# Mutational analysis of a nanobody against a MerR family regulator

The target is a MerR family transcriptional regulator from Alphaproteobacteria.

Target sequence, possibly a single domain: MTEVTTVHVLVGISRLAEMTGSTARALRHYEDAGLVRPHRTAAGVRQFTPAQCDLVAMIVRLRRCDLPLDVIRSLLTETCSDAERQTRLQAVLNERAQDLERKLKLVTATLKEAA

Starting nanobody, numbered sequentially rather than by an antibody scheme: QVKLEESGGGLVQAGRSLRLSCAASEHLSIFHTIGWFRQAPGKERESVAVIFQFAKYTSYADSVKGRFTISRDNAKKTLYLQMNSLKPEDTAVYYCAAILIFDNRATSWGQGTQVTVSS

Predicted complex (target, then binder):
Amino acid sequence: MTEVTTVHVLVGISRLAEMTGSTARALRHYEDAGLVRPHRTAAGVRQFTPAQCDLVAMIVRLRRCDLPLDVIRSLLTETCSDAERQTRLQAVLNERAQDLERKLKLVTATLKEAA
Amino acid sequence: QVKLEESGGGLVQAGRSLRLSCAASEHLSIFHTIGWFRQAPGKERESVAVIFQFAKYTSYADSVKGRFTISRDNAKKTLYLQMNSLKPEDTAVYYCAAILIFDNRATSWGQGTQVTVSS
């Protein structure tokens, strides 16, 4: 018995890096870290489904928010509901925002002192 | 489990336009990719248009580029497909889908809406 097959538009690593504003090296690192597992052609060329492209885009965005990769991995791999995952993501980003606000205040104060 | 309901299909003359809608029973989490798919008689289901949440990018099948536009209204929990310059080969059942980005086997599909394009 064969399940219904869906034909996806597949995306190569160079195109995905361009789409996400990242590099092929970074994307290979995410694969090596177990965050994404693209399909491979017979020649070994990586191919990403649309869902995998969006997963990579999310990882890149979170890295640009300066979240550690191990925090991102924990968020993605921990068994929980979508609602719990959403709540954890919001908490992590809120903590990051508060930390950046504190650092901005310190930089601003230090700049005044250096003047 | 989110429920999806497509609407807006019908019989239309080649060269005309249709707008499909997909209503979701609840807000989709940011961990879902959303899009439109279609299946013509005797063919495999294929992706038509997909919105990437984080890339702020939209992917289209080559056969529909320049003619179809996908869009989303989060306040209404609704996904749209504007289909312009329709051709007979666009005849298919159109489905919306919410695909979990970690595991595509957890895909939620709508029931489908028929689009028939007469020459």

All structures and outcomes are computed predictions, and none has been checked by experiment.

## The CDR loops and the target helices

The first variant combines S29G and T33V in CDR1 with L100I and F102L in CDR3, and is predicted to be deleterious relative to the starting design. Gly29 gives up the serine's contact with target Asp82, and Val33 touches target Asp54 but lacks the hydroxyl that hydrogen-bonded to it. The CDR3 contacts change little, so the cost may lie in CDR1, although this variant cannot separate the mutations.

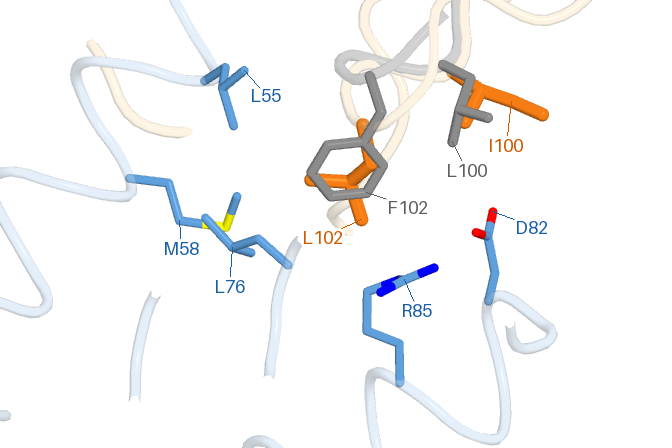
F102L and L100I near target Leu76, Asp82 and Arg85, with old side chains in gray, new ones in orange and target residues in blue. In every panel, a dashed line is a polar contact in that particular model; the text counts only contacts that most of the models share.

Y57E, in CDR2, is predicted to be severely damaging. The tyrosine hydrogen-bonds to target Arg15 and rests against target Met19, whereas the variant has no reliable placement on the target. Glutamate could in principle pair with the arginine, but charge appears to be a poor substitute for the ring.

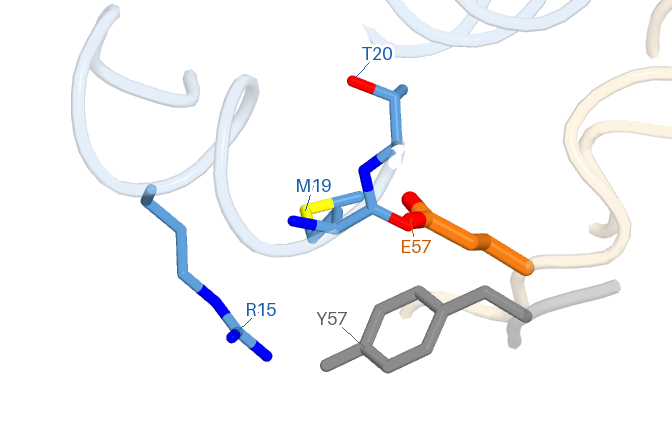
Y57E overlaid on the earlier pose, beside target Arg15 and Met19.

With H32N in CDR1, V50S and F54I in CDR2, and L100Y in CDR3, the nanobody is far less likely to bind, by the model. No convincing complex forms. Binder His32 and Leu100 only graze the target beforehand, while Val50 meets target Pro50 and Phe54 covers target Ala57, Met58 and Arg61. Disturbed CDR2 packing is therefore a plausible cause.

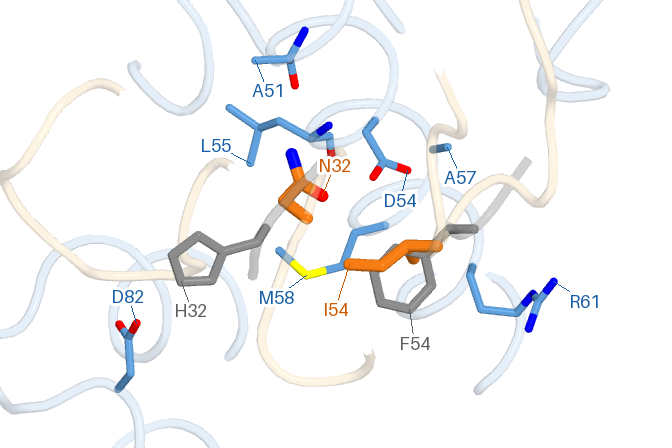
F54I and H32N overlaid on the earlier pose, with target Asp54, Met58 and Arg61.

The CDR1 mutation I30Q is predicted to be strongly deleterious. Isoleucine makes a hydrophobic contact with target Leu89, and with glutamine the binding mode becomes uncertain. A polar amide seems ill suited to this position.

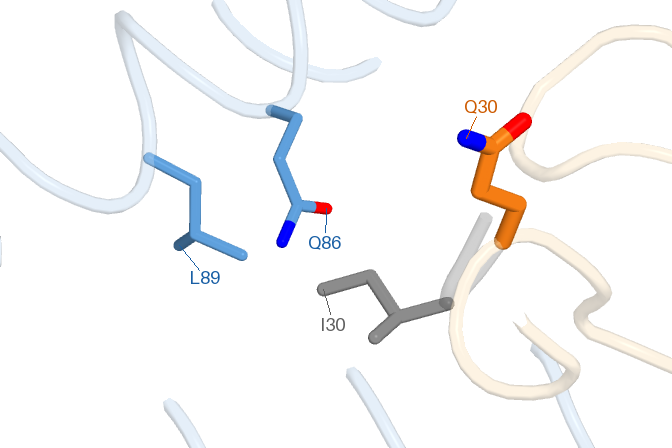
I30Q overlaid on the earlier pose, near target Gln86 and Leu89.

F52W, in CDR2, is predicted to be highly damaging. Binder Phe52 fits among target Met19, Pro50 and Cys53, but the tryptophan variant cannot be placed with confidence. The larger ring system may not fit that space.

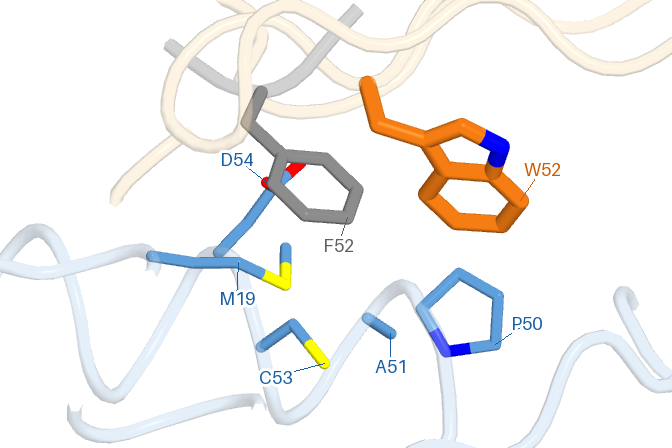
F52W among target Met19, Pro50 and Cys53.

F54W, in the same loop, is predicted to be beneficial, and this variant replaces the starting design as the running best. Trp54 retains the packing against target Ala57, Met58 and Arg61 and extends it to Asp54 and Leu89, while the backbone of binder Ala55 gains a hydrogen bond to target Asp54. The wider coverage presumably outweighs the losses: the backbone bond to target Arg61, the contact of binder Ile30 with Leu89, and those of binder Phe52 with Met19 and Cys53.

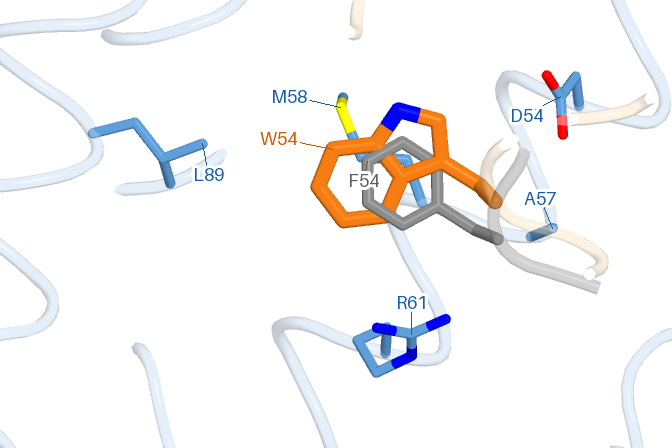
F54W against target Asp54, Ala57, Met58, Arg61 and Leu89.

On this background, T33V in CDR1 is predicted to be deleterious. Valine resembles threonine in shape but cannot hydrogen-bond to target Asp54, and it leans on target Ala51 instead. The pose shifts: binder His32 takes up a bond to Asp54, binder Phe31 leaves target Met58 and Arg85, and binder Ser29 leaves target Asp82. In this setting, the hydroxyl may help to position the loop.

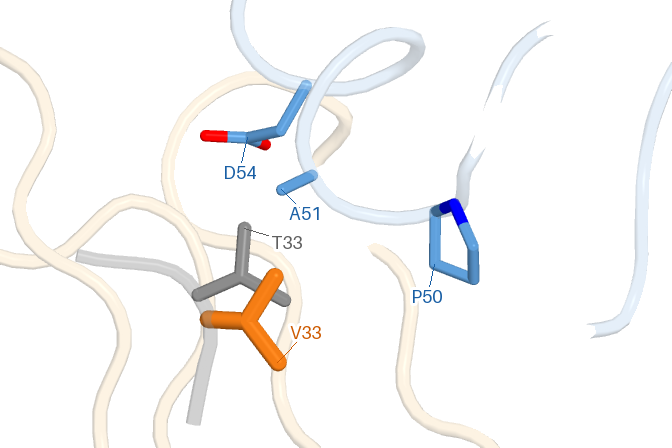
T33V beside target Pro50, Ala51 and Asp54.

F102L, in CDR3, is predicted to be neutral and is not carried forward. Leucine preserves the contact with target Arg85 and also reaches target Leu76, which suggests that an aromatic ring is dispensable here.

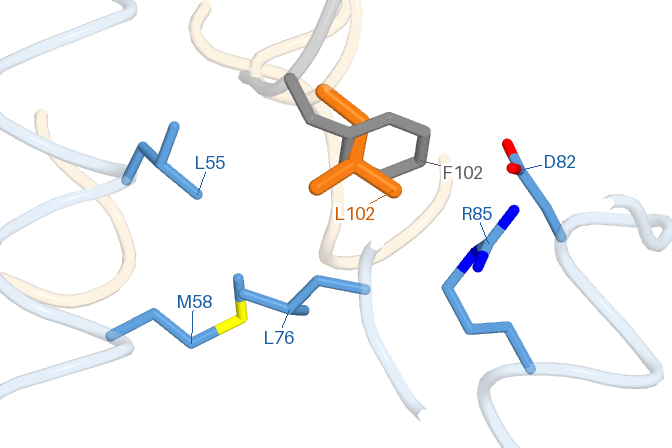
F102L near target Leu76 and Arg85.

Combining F31H in CDR1 with F52R, Q53G and K56D in CDR2 is predicted to be severely deleterious. Asp56 might have relieved the repulsion between binder Lys56 and target Arg61, but no dependable complex emerges. The variant replaces both the Phe31 ring, which lies on target Met58, Arg85, Gln86 and Leu89, and the Phe52 ring, which lies on target Pro50 and Asp54. Either loss could contribute, as could glycine's flexibility where the backbone bonds to Asp54.

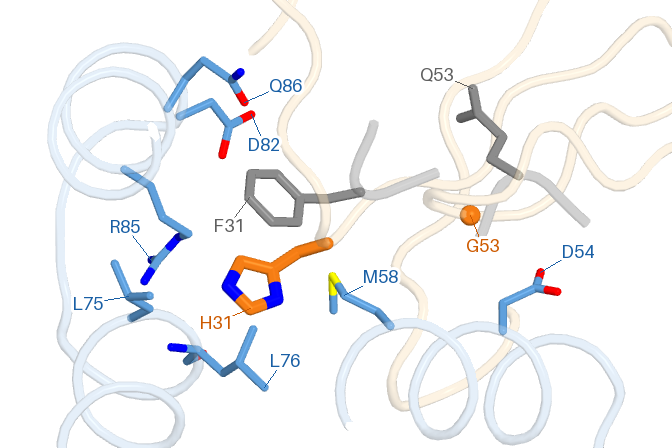
F31H and Q53G with target Asp54, Met58, Arg85 and Gln86.

A variant carrying S29T and T33Y in CDR1 and Q53M and K56S in CDR2 is less likely to bind, by the model. Thr29 touches target Gln86 as well as Asp82, Met53 keeps the backbone bond to target Asp54, and Ser56 removes a positive charge near target Arg61. Tyr33, however, trades the threonine's hydrogen bond to Asp54 for contact with target Ala51. That exchange echoes T33V and may account for the decline.

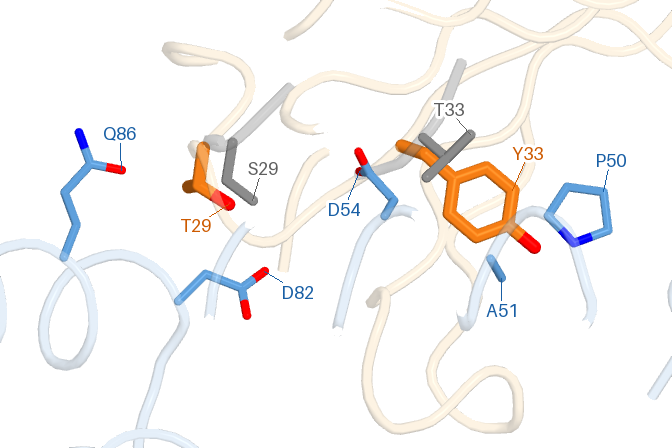
T33Y and S29T with target Ala51, Asp54, Asp82 and Gln86.

Together, S29R, I30N and T33Y in CDR1 and F102Y in CDR3 are predicted to be very damaging. The original residues contact target Asp82, Gln86, Asp54 and Arg85, respectively, and the variant's placement is too uncertain to show what replaces these contacts. As in I30Q, an amide displaces the isoleucine, making I30N a reasonable but unproven suspect.

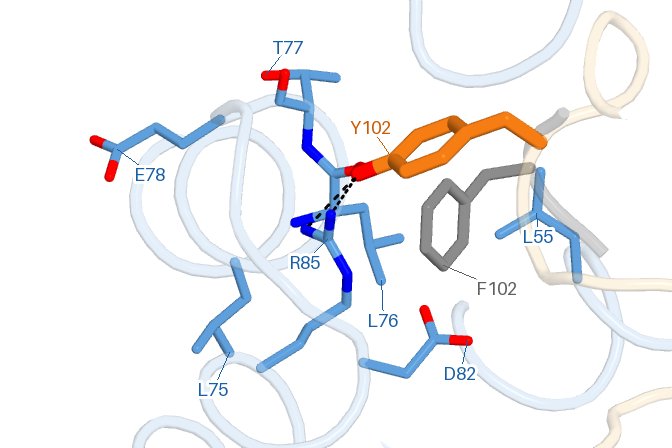
F102Y near target Leu76, Glu78 and Arg85.

## The surface around target Pro50 and Ala51

The CDR2 mutation F52Y makes the nanobody much less likely to bind, by the model. Phenylalanine sits against target Pro50 and Asp54, and merely adding a hydroxyl leaves the complex poorly defined. The site may lack room for the group, or a partner to satisfy it.

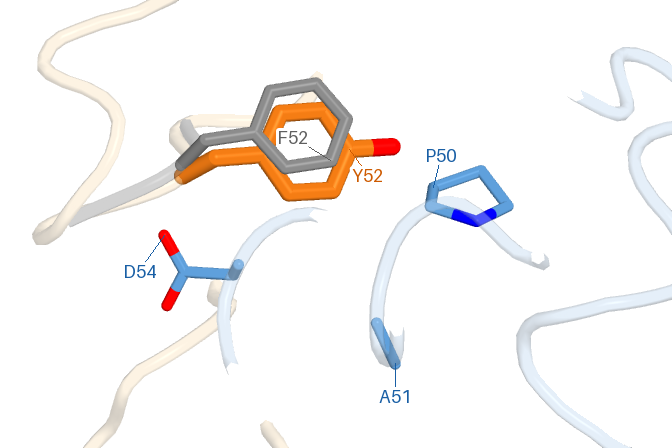
F52Y beside target Pro50, Ala51 and Asp54.

F52R alone is predicted to be strongly deleterious. A charged side chain replaces the ring at target Pro50, and no trustworthy pose results, despite the nearby target Asp54. Taken with tryptophan and tyrosine, this points to a confined site that prefers a nonpolar occupant.

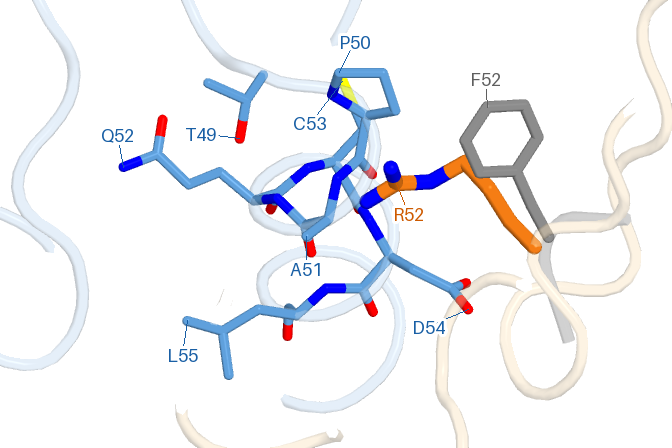
F52R overlaid on the earlier pose, with target Pro50, Cys53 and Asp54.

R105Y, in CDR3, is predicted to be tolerated, leaving the running best unchanged. Arginine has no persistent partner on the target, whereas tyrosine lies against target Ala51 and Gln52 and hydrogen-bonds to the latter. The contacts do not explain why this brings no gain.

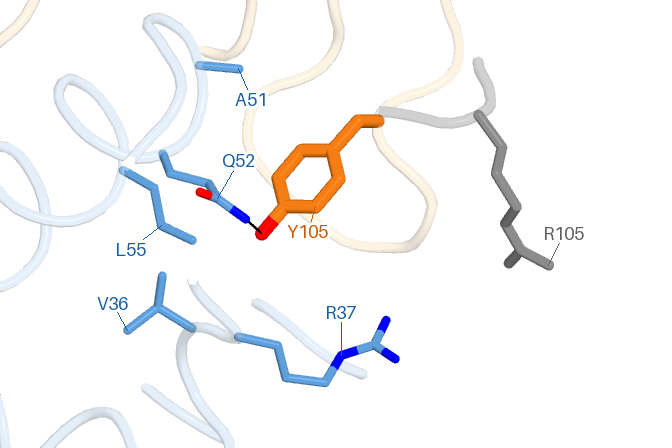
R105Y near target Ala51 and Gln52, with the earlier binder overlaid on the new pose.

The adjacent mutation N104D is predicted to be advantageous and joins F54W in the running best. Asparagine only brushes target Glu3, and aspartate lies loosely by target His39, Thr49 and Ala51. The clearer gains are elsewhere: binder Ser29 hydrogen-bonds to target Asp82, and framework Phe37 and Arg45 meet target His8 and Thr6, respectively. The benefit may thus be indirect, arising from how the nanobody is seated.

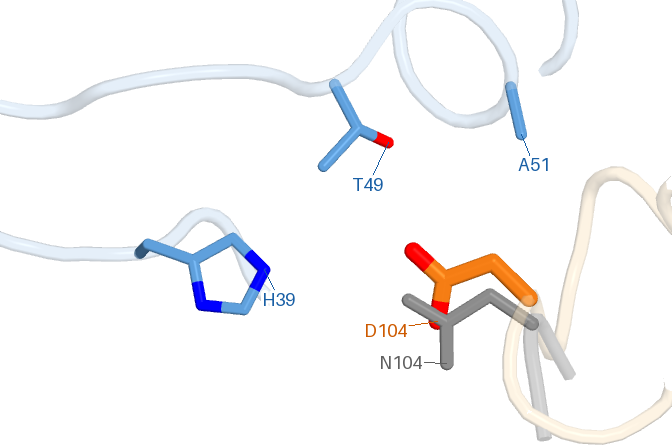
N104D near target His39, Thr49 and Ala51.

A variant spanning all three loops, with T33V, F52M, Q53R and L100N, is predicted to be beneficial, and all four mutations are carried forward. Met52 keeps the contact with target Pro50 and exchanges target Cys53 for Asp54, consistent with a flexible nonpolar chain fitting a tight site. Arg53 retains the backbone bond to Asp54 and adds a hydrogen bond to target Gln86, while Asn100 remains peripheral. Binder Ile30 and Phe31 take over from Ser29 against target Asp82, and Phe31 leaves target Met58.

Binder Val33 now rests on target Pro50 and Ala51. T33V was unfavorable alone, but in the N104D design the threonine has only glancing contact with Asp54, so there may be less to lose. No single mutation can be credited with the improvement.

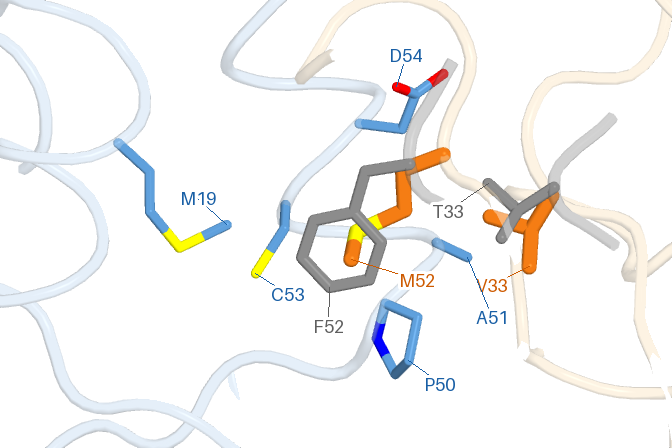
F52M and T33V with target Pro50, Ala51, Cys53 and Asp54.

## The target segment from Leu76 to Leu89

F31W, in CDR1, is predicted to be neutral and is not retained. Where phenylalanine now touches only target Asp82, tryptophan also covers target Met58, Arg85, Gln86 and Leu89 and hydrogen-bonds to the Asp82 backbone. Losses nearby may cancel these gains, since binder Ile30 parts from target Asp82 and Ala83 and binder His32 loses its bond to target Asp54.

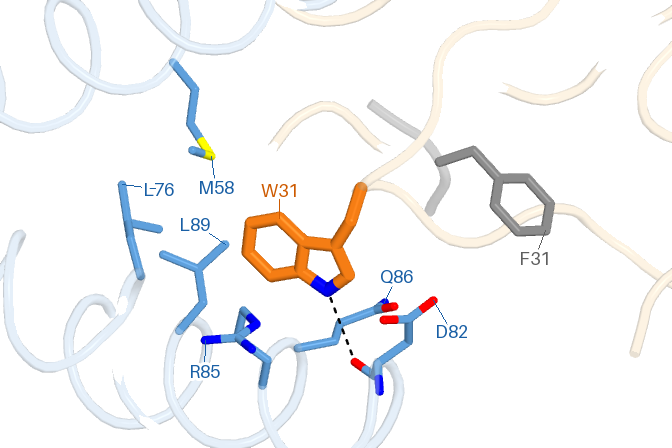
F31W among target Met58, Asp82, Arg85, Gln86 and Leu89.

With F102H in CDR3, the nanobody is about as likely to bind, by the model, and the running best stands. Phenylalanine lies along target Leu76, Thr77 and Glu78. Histidine gives up Thr77 but hydrogen-bonds to the Leu76 backbone, while binder Ile101 loses contact with target Ala51. The exchange appears to be roughly even.

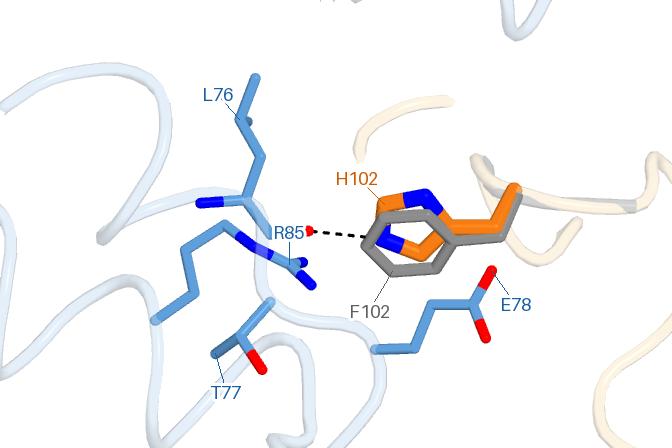
F102H along target Leu76, Thr77 and Glu78.

## The interface as a whole

The overall best design carries T33V, F52M, Q53R, F54W, L100N and N104D. Its interface is modelled with confidence, and it is predicted to be far more likely to bind than the starting nanobody.

Final sequence: QVKLEESGGGLVQAGRSLRLSCAASEHLSIFHVIGWFRQAPGKERESVAVIMRWAKYTSYADSVKGRFTISRDNAKKTLYLQMNSLKPEDTAVYYCAAINIFDDRATSWGQGTQVTVSS

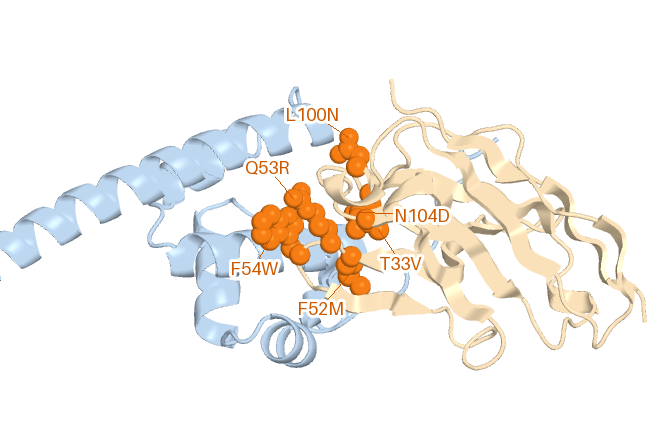
The final complex, with the target in pale blue, the binder in pale orange and the side chains that differ from the start as orange spheres.

The predictions favor a binder organized around target Asp54, which accepts hydrogen bonds from binder His32 and the backbone of binder residues 53 to 55. Beside it, they favor tryptophan at binder position 54 to cover target Ala57, Met58, Arg61 and Leu89, and a moderately sized nonpolar residue at position 52, phenylalanine or methionine, against target Pro50. Binder Ile30 and Tyr57 are best retained. Aspartate is preferred to asparagine at position 104, where it hydrogen-bonds to target Thr49 in the final complex. Framework Arg45 and Ser47 pair with target Val7 through their backbones, although no variant tests them.

Binder Val33 and Arg53 are supported only as part of a combination, while position 102 accepts leucine or histidine without gain. The predictions disfavor tryptophan, tyrosine or arginine at binder position 52, a polar amide at 30 and glutamate at 57. They also give no reason to add contacts for their own sake, since neither Trp31 nor Tyr105 improves the modelled binding.